The target is the Lon N-terminal domain-containing protein from Roseimicrobium.

Target sequence: MDSSSQTFDPNPPEDRTLPDRLPVMVLTDCHLFPGCLLPLYIFEERYRLMLTHVLSTNRMFCVGSRESTEEGSPVQPYTTAGLVRACVKQSDGTSQLLLLGLRRIRLTGWVQEKPFKVATIEPVATLPEDLDRARELKRQVLELFANACIEEAKQLRAALEGTHDPELVCDVLSYHFTRCPKLQQKLLAEVSLIKRYEMLLAALQKKKCN

Starting binder sequence: MAKRKSFSKFMLDVIEQEKKENEEVKEKNEEVKELLKIFKKAKKEDDSDENWRLAVLLLQLIFQILRQ

In silico complex, binder last:
């Protein structure tokens, strides 16, 4: 009999209290955005230890992104607090999990290095801005998908149009449709929703200039 | 390749659990049904990076609809 085990967090993400520190999984050129799901395979001993700790406490950690594998390369300070939404531990001791992005945070200091890194954090709020302008930018971005010839583009556009929060739409599109890690880092660090949309629109228009 | 198929099964199991916990959302069930068809089709056709990214996006949209 396979000894796999599976856990599922039923709590709504908006009810989750943000702690003052989080474990950090350091990855190269890998970003998590709020409202987005990041599939992760956990196989390294340090991250197996981190996951055991996380699952026994608040199910939260974040991904810290760096631009190179070079030792000492800095972890970017702007990231997203993550919740282990679902996890299955396999018979070989590795795990598959889905990490759900909760909200933007900034890493403010390091309080543990081993066996896994832990950082102090603070929440990062999106600036209050003109929602009508944000909704117009959402419309412009979604119109770029109107040129797609495939049936899947229609359903994806419809689902995104049905998502009324323009910040969530921007983060979903940034996560899934920008391919440049440096751009993703800039989008994650940007607190102005209008500027996020302008950066996203510019990046998507470059792809359409084929 | 085997890891992506195993992960896809894991994602489907998670969708089914979420649907059970949100039985009251009849209008959302029809939208989820359409997205789930696309997810299953993308999984079948090939294991390309493009199809993997589409599958993850579809999973995320299904979660968002069910949790609204």
């Amino acid at each position: 009999m396979d000894s796999s085990s599976q856990t599922f967090d039923p709590n709504p993400p908006e009810d989750r209290t943000l702690p003052d520190r989080l474990p950090v999984m350091v990855l190269t050129d890998c970003h998590l955005f709020p409202g987005c799901l990041l599939p992760l395979y956990i196989f390294e001993e340090r991250y197996r230890l981190m996951l055991t700790h996380v699952l026994s406490t608040n199910r939260m950690f974040c991904v810290g992104s760096r631009e190179s594998t070079e030792e000492g390369s800095p972890v970017q300070p702007y990231t997203t607090a993550g919740l282990v939404r679902a996890c299955v531990k396999q018979s070989d001791g590795t795990s598959q999990l889905l990490l759900l992005g909760l909200r933007r945070i900034r890493l403010t200091g390091w309080v543990q290095e081993k066996p896994f890194k832990v950082a102090t954090i603070e929440p990062v709020a999106t600036l209050p801005e003109d929602l009508d302008r944000a909704r117009e930018l959402k419309r412009q971005v979604l119109e770029l998908f109107a040129n797609a010839c495939i049936e899947e583009a229609k359903q994806l556009r419809a689902a995104l149009e049905g998502t009324h929060d323009p910040e969530l739409v921007c983060d979903v599109l940034s996560y899934h449709f920008t391919r440049c890690p440096k751009l993703q880092q800039k989008l994650l660090a940007e607190v102005s929703l209008i500027k996020r949309y302008e950066m996203l629109l510019a990046a998507l228009q470059k792809k359409k200039c084929n | 390749m085997a890891k992506r198929k195993s992960f896809s099964k894991f994602m489907l199991d998670v969708i089914e659990q979420e649907k059970k916990e949100n039985e009251e959302v009849k209008e959302k069930n029809e939208e989820v049904k359409e997205l789930l068809k696309i997810f299953k089709k993308a999984k079948k056709e090939d294991d390309s990076d493009e199809n993997w990214r589409l599958a993850v996006l579809l999973l995320q949209l299904i979660f968002q609809i069910l949790r609204q």

Every structure and outcome here is a computer prediction, and none has been measured.

What happens when the starting binder takes K41R and L57K? Predicted affinity is far lower, and the starting design remains the current lead. Binder K41, in helix 2, only grazes the target's E152, whereas L57, in helix 3, rests against its L156, H176 and F177. The variant has no reliable pose. A charge in that largely nonpolar patch is the likely cause, though the two replacements are not tested apart.

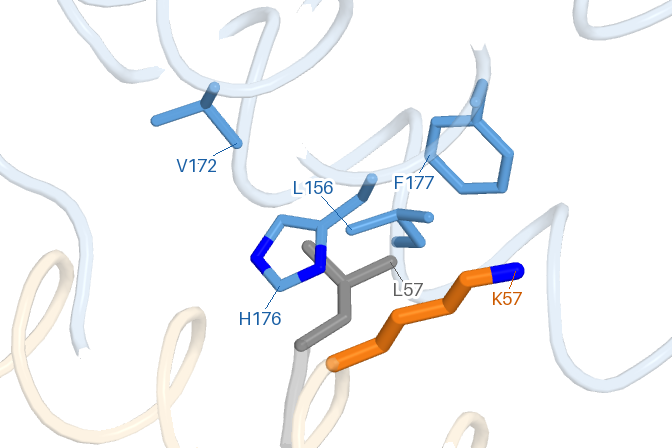
L57K near target L156, V172, H176 and F177, with the old side chain gray, the new one orange and target residues blue. Throughout, dashed lines are the polar contacts of just the one model drawn; the text follows the consensus of the predictions, so the two can differ.

How does the binder fare with Q60D and Q64N, both in helix 3? Predicted affinity is higher, and this becomes the current lead. D60 loses the glutamine's hydrogen bond to the target's G35 backbone but still touches C36 and hydrogen-bonds to H176 and the L37 backbone. N64 settles against target L168, which Q64 only brushed. Binder L61 also gains contact with target L156 and L160, so the shorter side chains may let the helix sit more snugly.

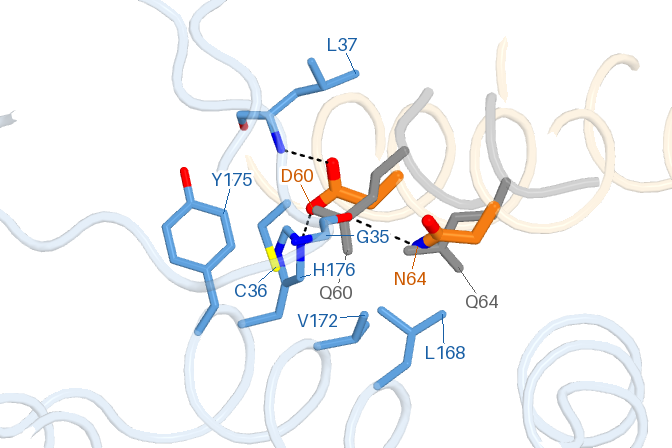
Q60D and Q64N with target G35, C36, L37, L168, V172, Y175 and H176.

What do I38H and F63S do? They give lower predicted affinity and are dropped. Binder I38, in helix 2, lies against the target's E152 and Q155, but histidine finds no lasting contact. F63, in helix 3, covers target L37 and R85, while the small serine hardly reaches L37. Lost nonpolar packing at either position could account for the result.

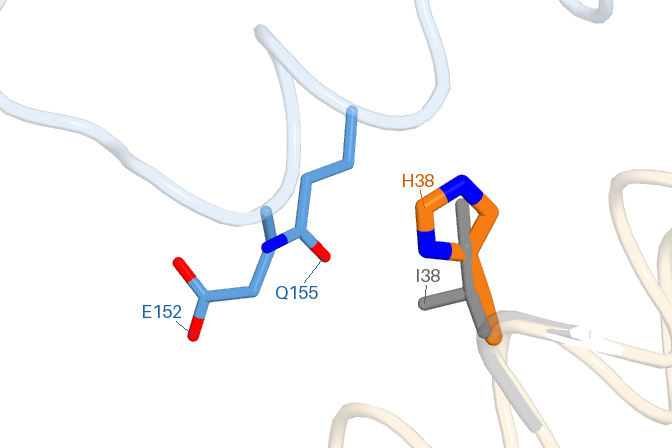
I38H beside target E152 and Q155.

Where do N22F and L57Q leave the design? Its predicted affinity is far lower, with no dependable pose, so the current lead stays. Binder N22, in helix 1, has no regular contact to lose, but L57Q again puts a polar group where leucine meets the target's L156, H176 and F177. With both lysine and neutral glutamine accompanying large drops, this site probably needs a hydrophobic side chain.

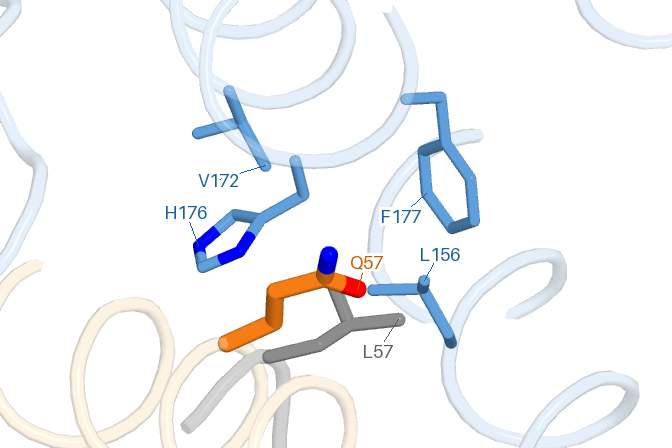
L57Q among target L156, V172, H176 and F177.

What follows from I38R and D60E? Predicted affinity is much lower, and neither is kept. No pose can be assigned with confidence. Arginine replaces the binder's compact contact with target E152 and Q155, while glutamate extends the acid that bonds to target H176 and the L37 backbone. The added reach may misplace the charge, although length alone is an incomplete explanation, since the similarly long glutamine fitted here.

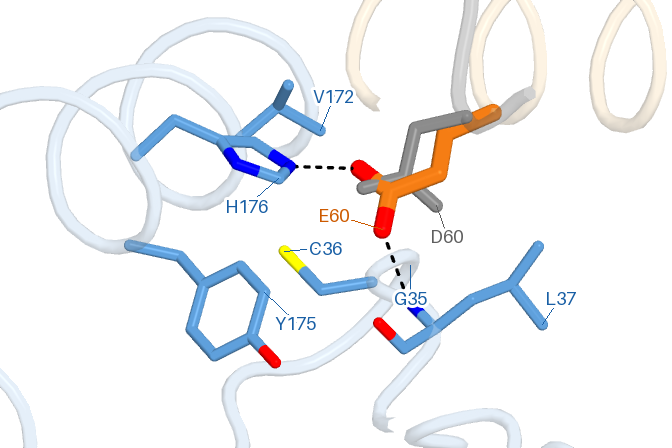
D60E with target G35, C36, L37, V172, Y175 and H176.

How does the design respond to F7K and L35D? The pair is set aside with lower predicted affinity. Binder F7, in helix 1, nestles against the target's P39, L40, Q96 and L98, and L35, in helix 2, touches its Q155. Neither charged replacement holds a steady contact, and the binder adopts a different pose. These hydrophobic side chains plausibly help fix its orientation.

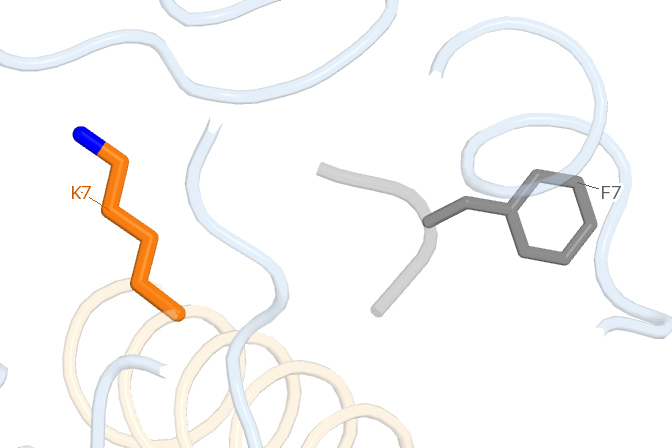
F7K with the earlier binder superimposed and no target residues drawn.

What about the helix 3 neighbours D60E and L61K? Predicted affinity is far lower, and the current lead is unchanged. Binder L61 normally lies on the target's L156, A159 and L160, a greasy surface poorly suited to lysine, while D60 supplies hydrogen bonds to H176 and the L37 backbone. The variant yields no trustworthy pose. D60E has now appeared in two large drops, but never alone.

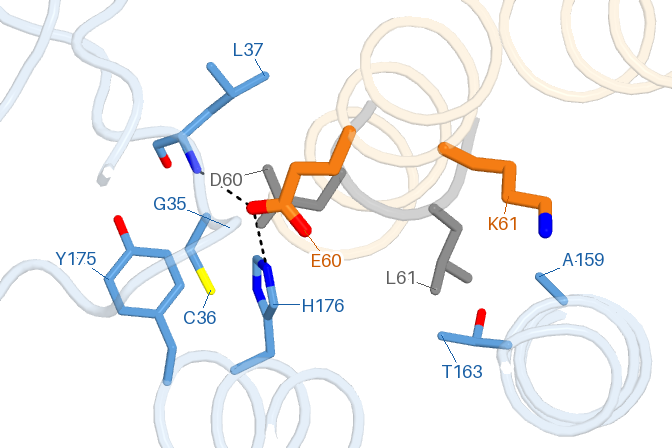
D60E and L61K with target G35, C36, L37, A159, T163, Y175 and H176.

What is the effect of K3R and F10L in helix 1? Predicted affinity is higher, and both enter the current lead. R3 still leans on the target's Y41, trading the lysine's hydrogen bond there for one from its own backbone to Q96. L10 keeps the phenylalanine's contacts with target A86, L97 and L98, gives up C87, V88 and Q96, and reaches Q6. Leucine may fit these strands more comfortably, but binder Q68 also gains hydrogen bonds to the backbone of target G162 and H164, so the source of the gain is uncertain.

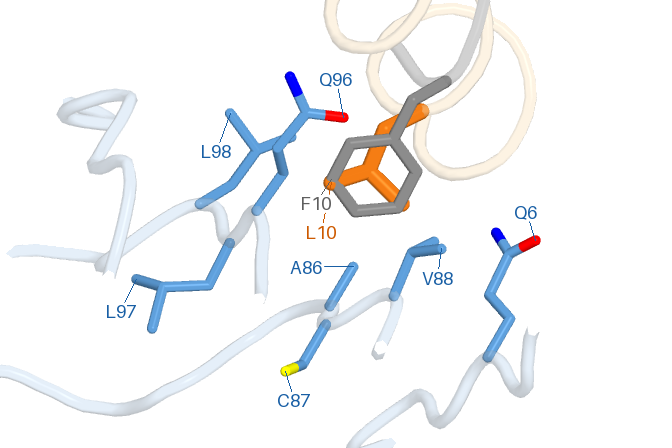
F10L with target Q6, A86, C87, V88, Q96, L97 and L98.

How do R3F and D13Q compare? Predicted affinity is about the same, so the current lead is retained. Binder F3 preserves both the packing on target Y41 and the backbone hydrogen bond to Q96, suggesting that position 3 does not need a charge. Further along helix 1, Q13 still touches target F8 but lacks the aspartate's hydrogen bond to Q6.

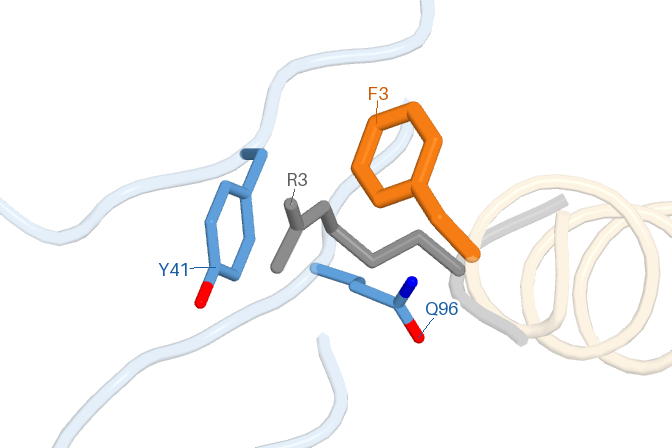
R3F beside target Y41 and Q96.

What comes of E18R and D60R? Predicted affinity is far lower, and both are discarded. Binder E18, in helix 1, forms a salt bridge with the target's R85, so arginine would turn attraction into repulsion. R60 brings a bulky positive group to the site where aspartate bonds to target H176 and the L37 backbone. Either reversal could explain why no convincing pose emerges.

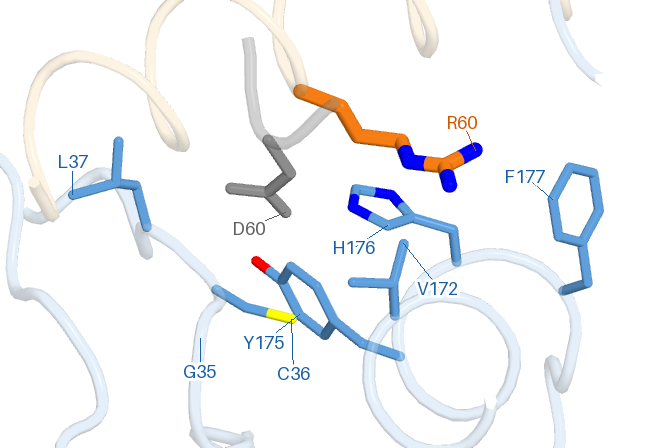
D60R superimposed on the earlier pose, with target G35, C36, L37, V172, Y175, H176 and F177.

What happens with D13K and F63M? This design has higher predicted affinity and takes over as the current lead. Binder K13 keeps the hydrogen bond to target Q6 and the contact with F8, and now packs along Q6 too, as a long lysine can. M63 holds on to target L37 but gives up the phenylalanine's contacts with R85 and L100. Binder Q17 gains a hydrogen bond to R85, and S6 one to Q96. Since the serine variant fared worse, position 63 may need a sizeable nonpolar group, though not necessarily a ring.

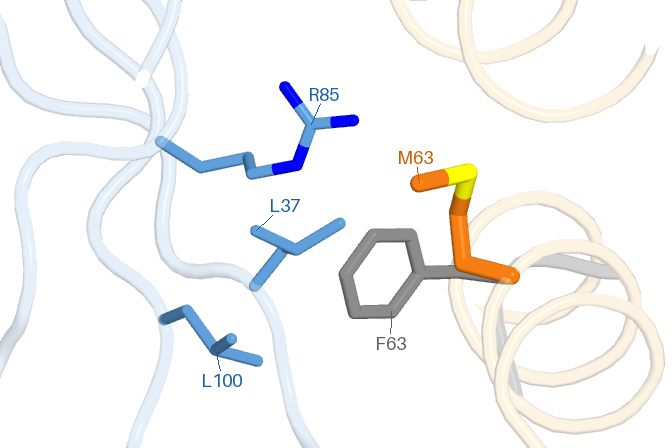
F63M with target L37, R85 and L100.

How do E31I and Q68E perform? Predicted affinity is lower, and the current lead stands. In helix 2, I31 reaches the target's A158 and A159, where E31 had no stable contact. At the binder's tail, Q68 now only skims target G162, whereas E68 hydrogen-bonds to the H164 backbone. These added contacts do not explain the decline.

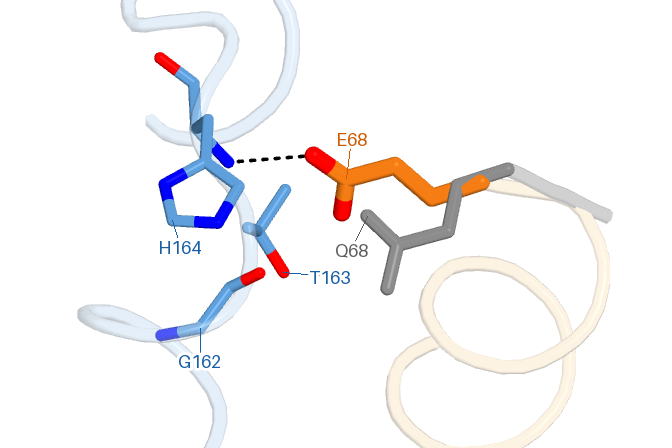
Q68E near target G162, T163 and H164.

What if Q68E is paired with K44E? Again predicted affinity is lower, so neither is adopted. Binder position 44, in helix 2, makes no persistent contact as lysine or glutamate, and E68 loses the faint touch on target G162. The contacts say little here, though the added negative charge could be unfavorable.

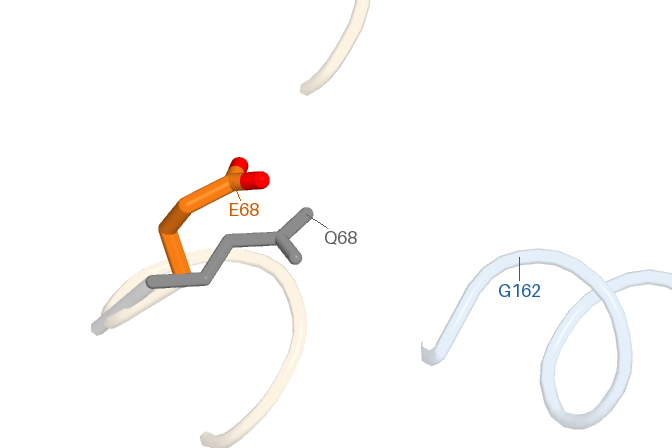
Q68E near target G162.

What do S6K and W52F bring? They bring lower predicted affinity and are not carried forward. In helix 1, binder S6 hydrogen-bonds to the target's Q96, while the longer lysine bonds to Q90 and lies along both glutamines. In helix 3, F52 meets target P39 just as tryptophan does. The smaller ring may cover the proline less well, or the exchanged hydrogen bond may be the cost.

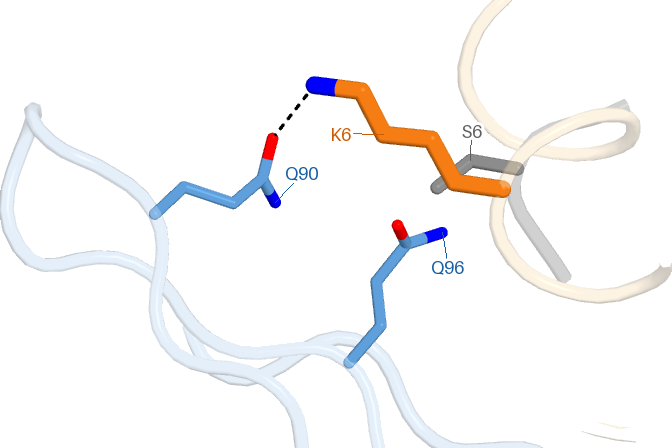
S6K with target Q90 and Q96.

How does the combination of N22A and Q68E turn out? Predicted affinity is much lower, leaving the current lead in place. Binder position 22 stays clear of the target before and after, and E68 swaps a glancing contact with target G162 for a hydrogen bond to H164. The contacts cannot account for so large a drop, but Q68E has now accompanied a decline with three different partners.

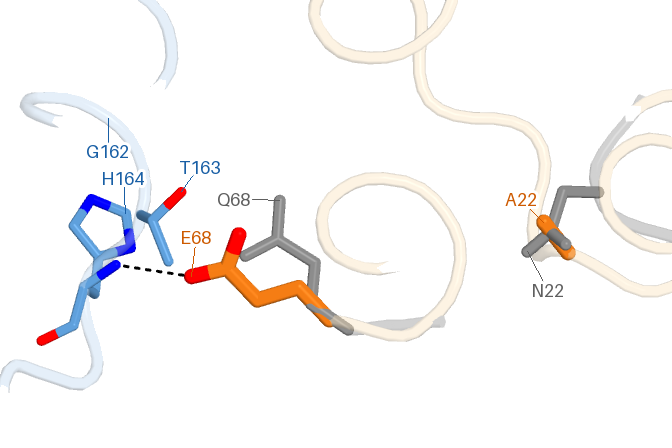
Q68E and N22A, with target G162, T163 and H164.

What results from V14I and W52F? Predicted affinity is lower, and the pair is passed over. Binder V14, in helix 1, sits against the target's F8, R85 and L98. Isoleucine adds A86, but nearby binder L10 loses target L97 and L98, and K13 no longer packs on Q6, which suggests crowding. F52 still touches target P39, yet may share the blame.

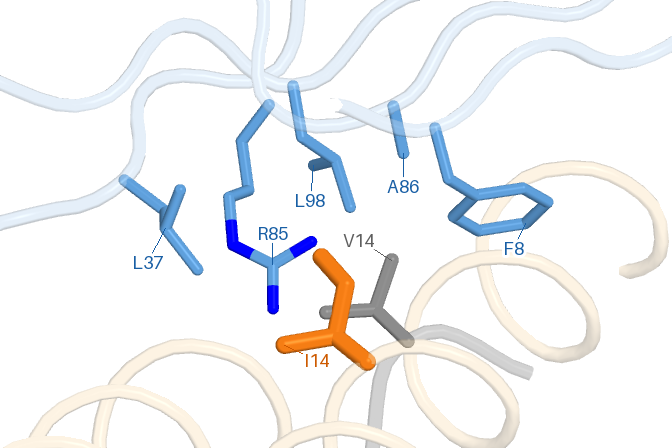
V14I with target F8, L37, R85, A86 and L98.

And how does W52F fare alongside E31I? The current lead holds, as predicted affinity is lower. Binder I31 adds a contact with target A159, and F52 remains on P39, so no missing contact explains the result. Every pairing of W52F has fared worse, hinting that the broader tryptophan ring is preferred, although E31I also appeared in an earlier decline.

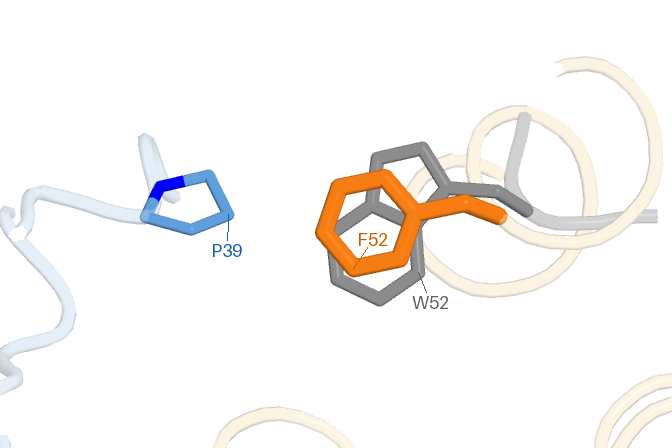
W52F beside target P39.

What do V14Q and N64V do to the design? Predicted affinity is far lower, and neither is taken up. Binder Q14 keeps the target's F8 and L98 but loses R85, and places a polar amide on a mostly hydrophobic surface. V64 touches target T163 and L168 but cannot make the asparagine's hydrogen bond to the G35 backbone. Binder K13 also loses target F8, and Q17 its bond to R85. Either replacement could be responsible.

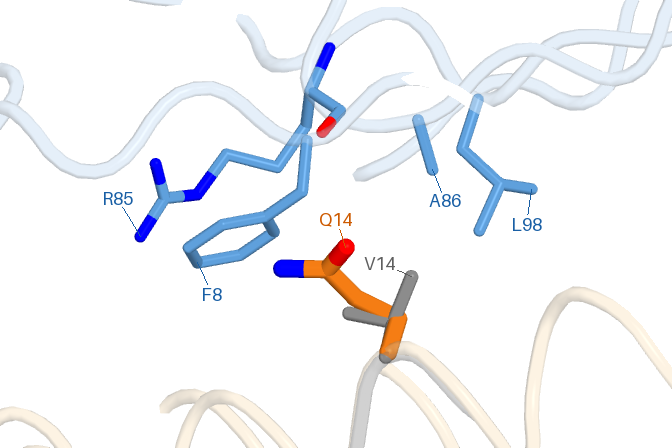
V14Q with target F8, R85, A86 and L98.

The best design overall carries K3R, F10L, D13K, Q60D, F63M and Q64N. Its predicted affinity is far higher than that of the starting binder, and its interface is modelled with confidence.

Final binder sequence: MARRKSFSKLMLKVIEQEKKENEEVKEKNEEVKELLKIFKKAKKEDDSDENWRLAVLLLDLIMNILRQ

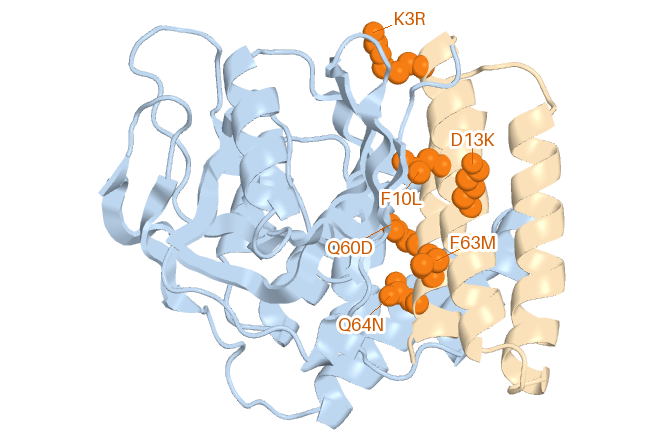
The final complex, with the target pale blue, the binder pale orange and side chains that differ from the start as orange spheres.

What does this target want from a binder? The predictions favor two main contact helices, though paired replacements leave each position's share uncertain. Helix 1 covers the target's strands with hydrophobic side chains: F7 on P39 and L40, L10 on A86, L97 and L98, and a compact V14 on F8 and L98. Around them, binder S6, K13, Q17 and E18 make polar links to target Q96, Q6 and R85. Helix 2 adds L35 and I38 against target A159 and Q155.

In helix 3, the predictions favor a broad W52 on target P39, leucines at 57 and 61 against the patch of L156, A159, L160 and F177, and methionine at 63 on L37. Between them belong short polar side chains, with D60 bonding to target H176 and the L37 backbone, and N64 to the G35 backbone.

The predictions argue against polar or charged residues at binder positions 7, 14, 35, 38, 57 and 61, glutamate or arginine at 60, a positive charge at 18, serine at 63, valine at 64 and glutamate at 68. Extra contacts at the edge of the interface do not by themselves bring higher predicted affinity.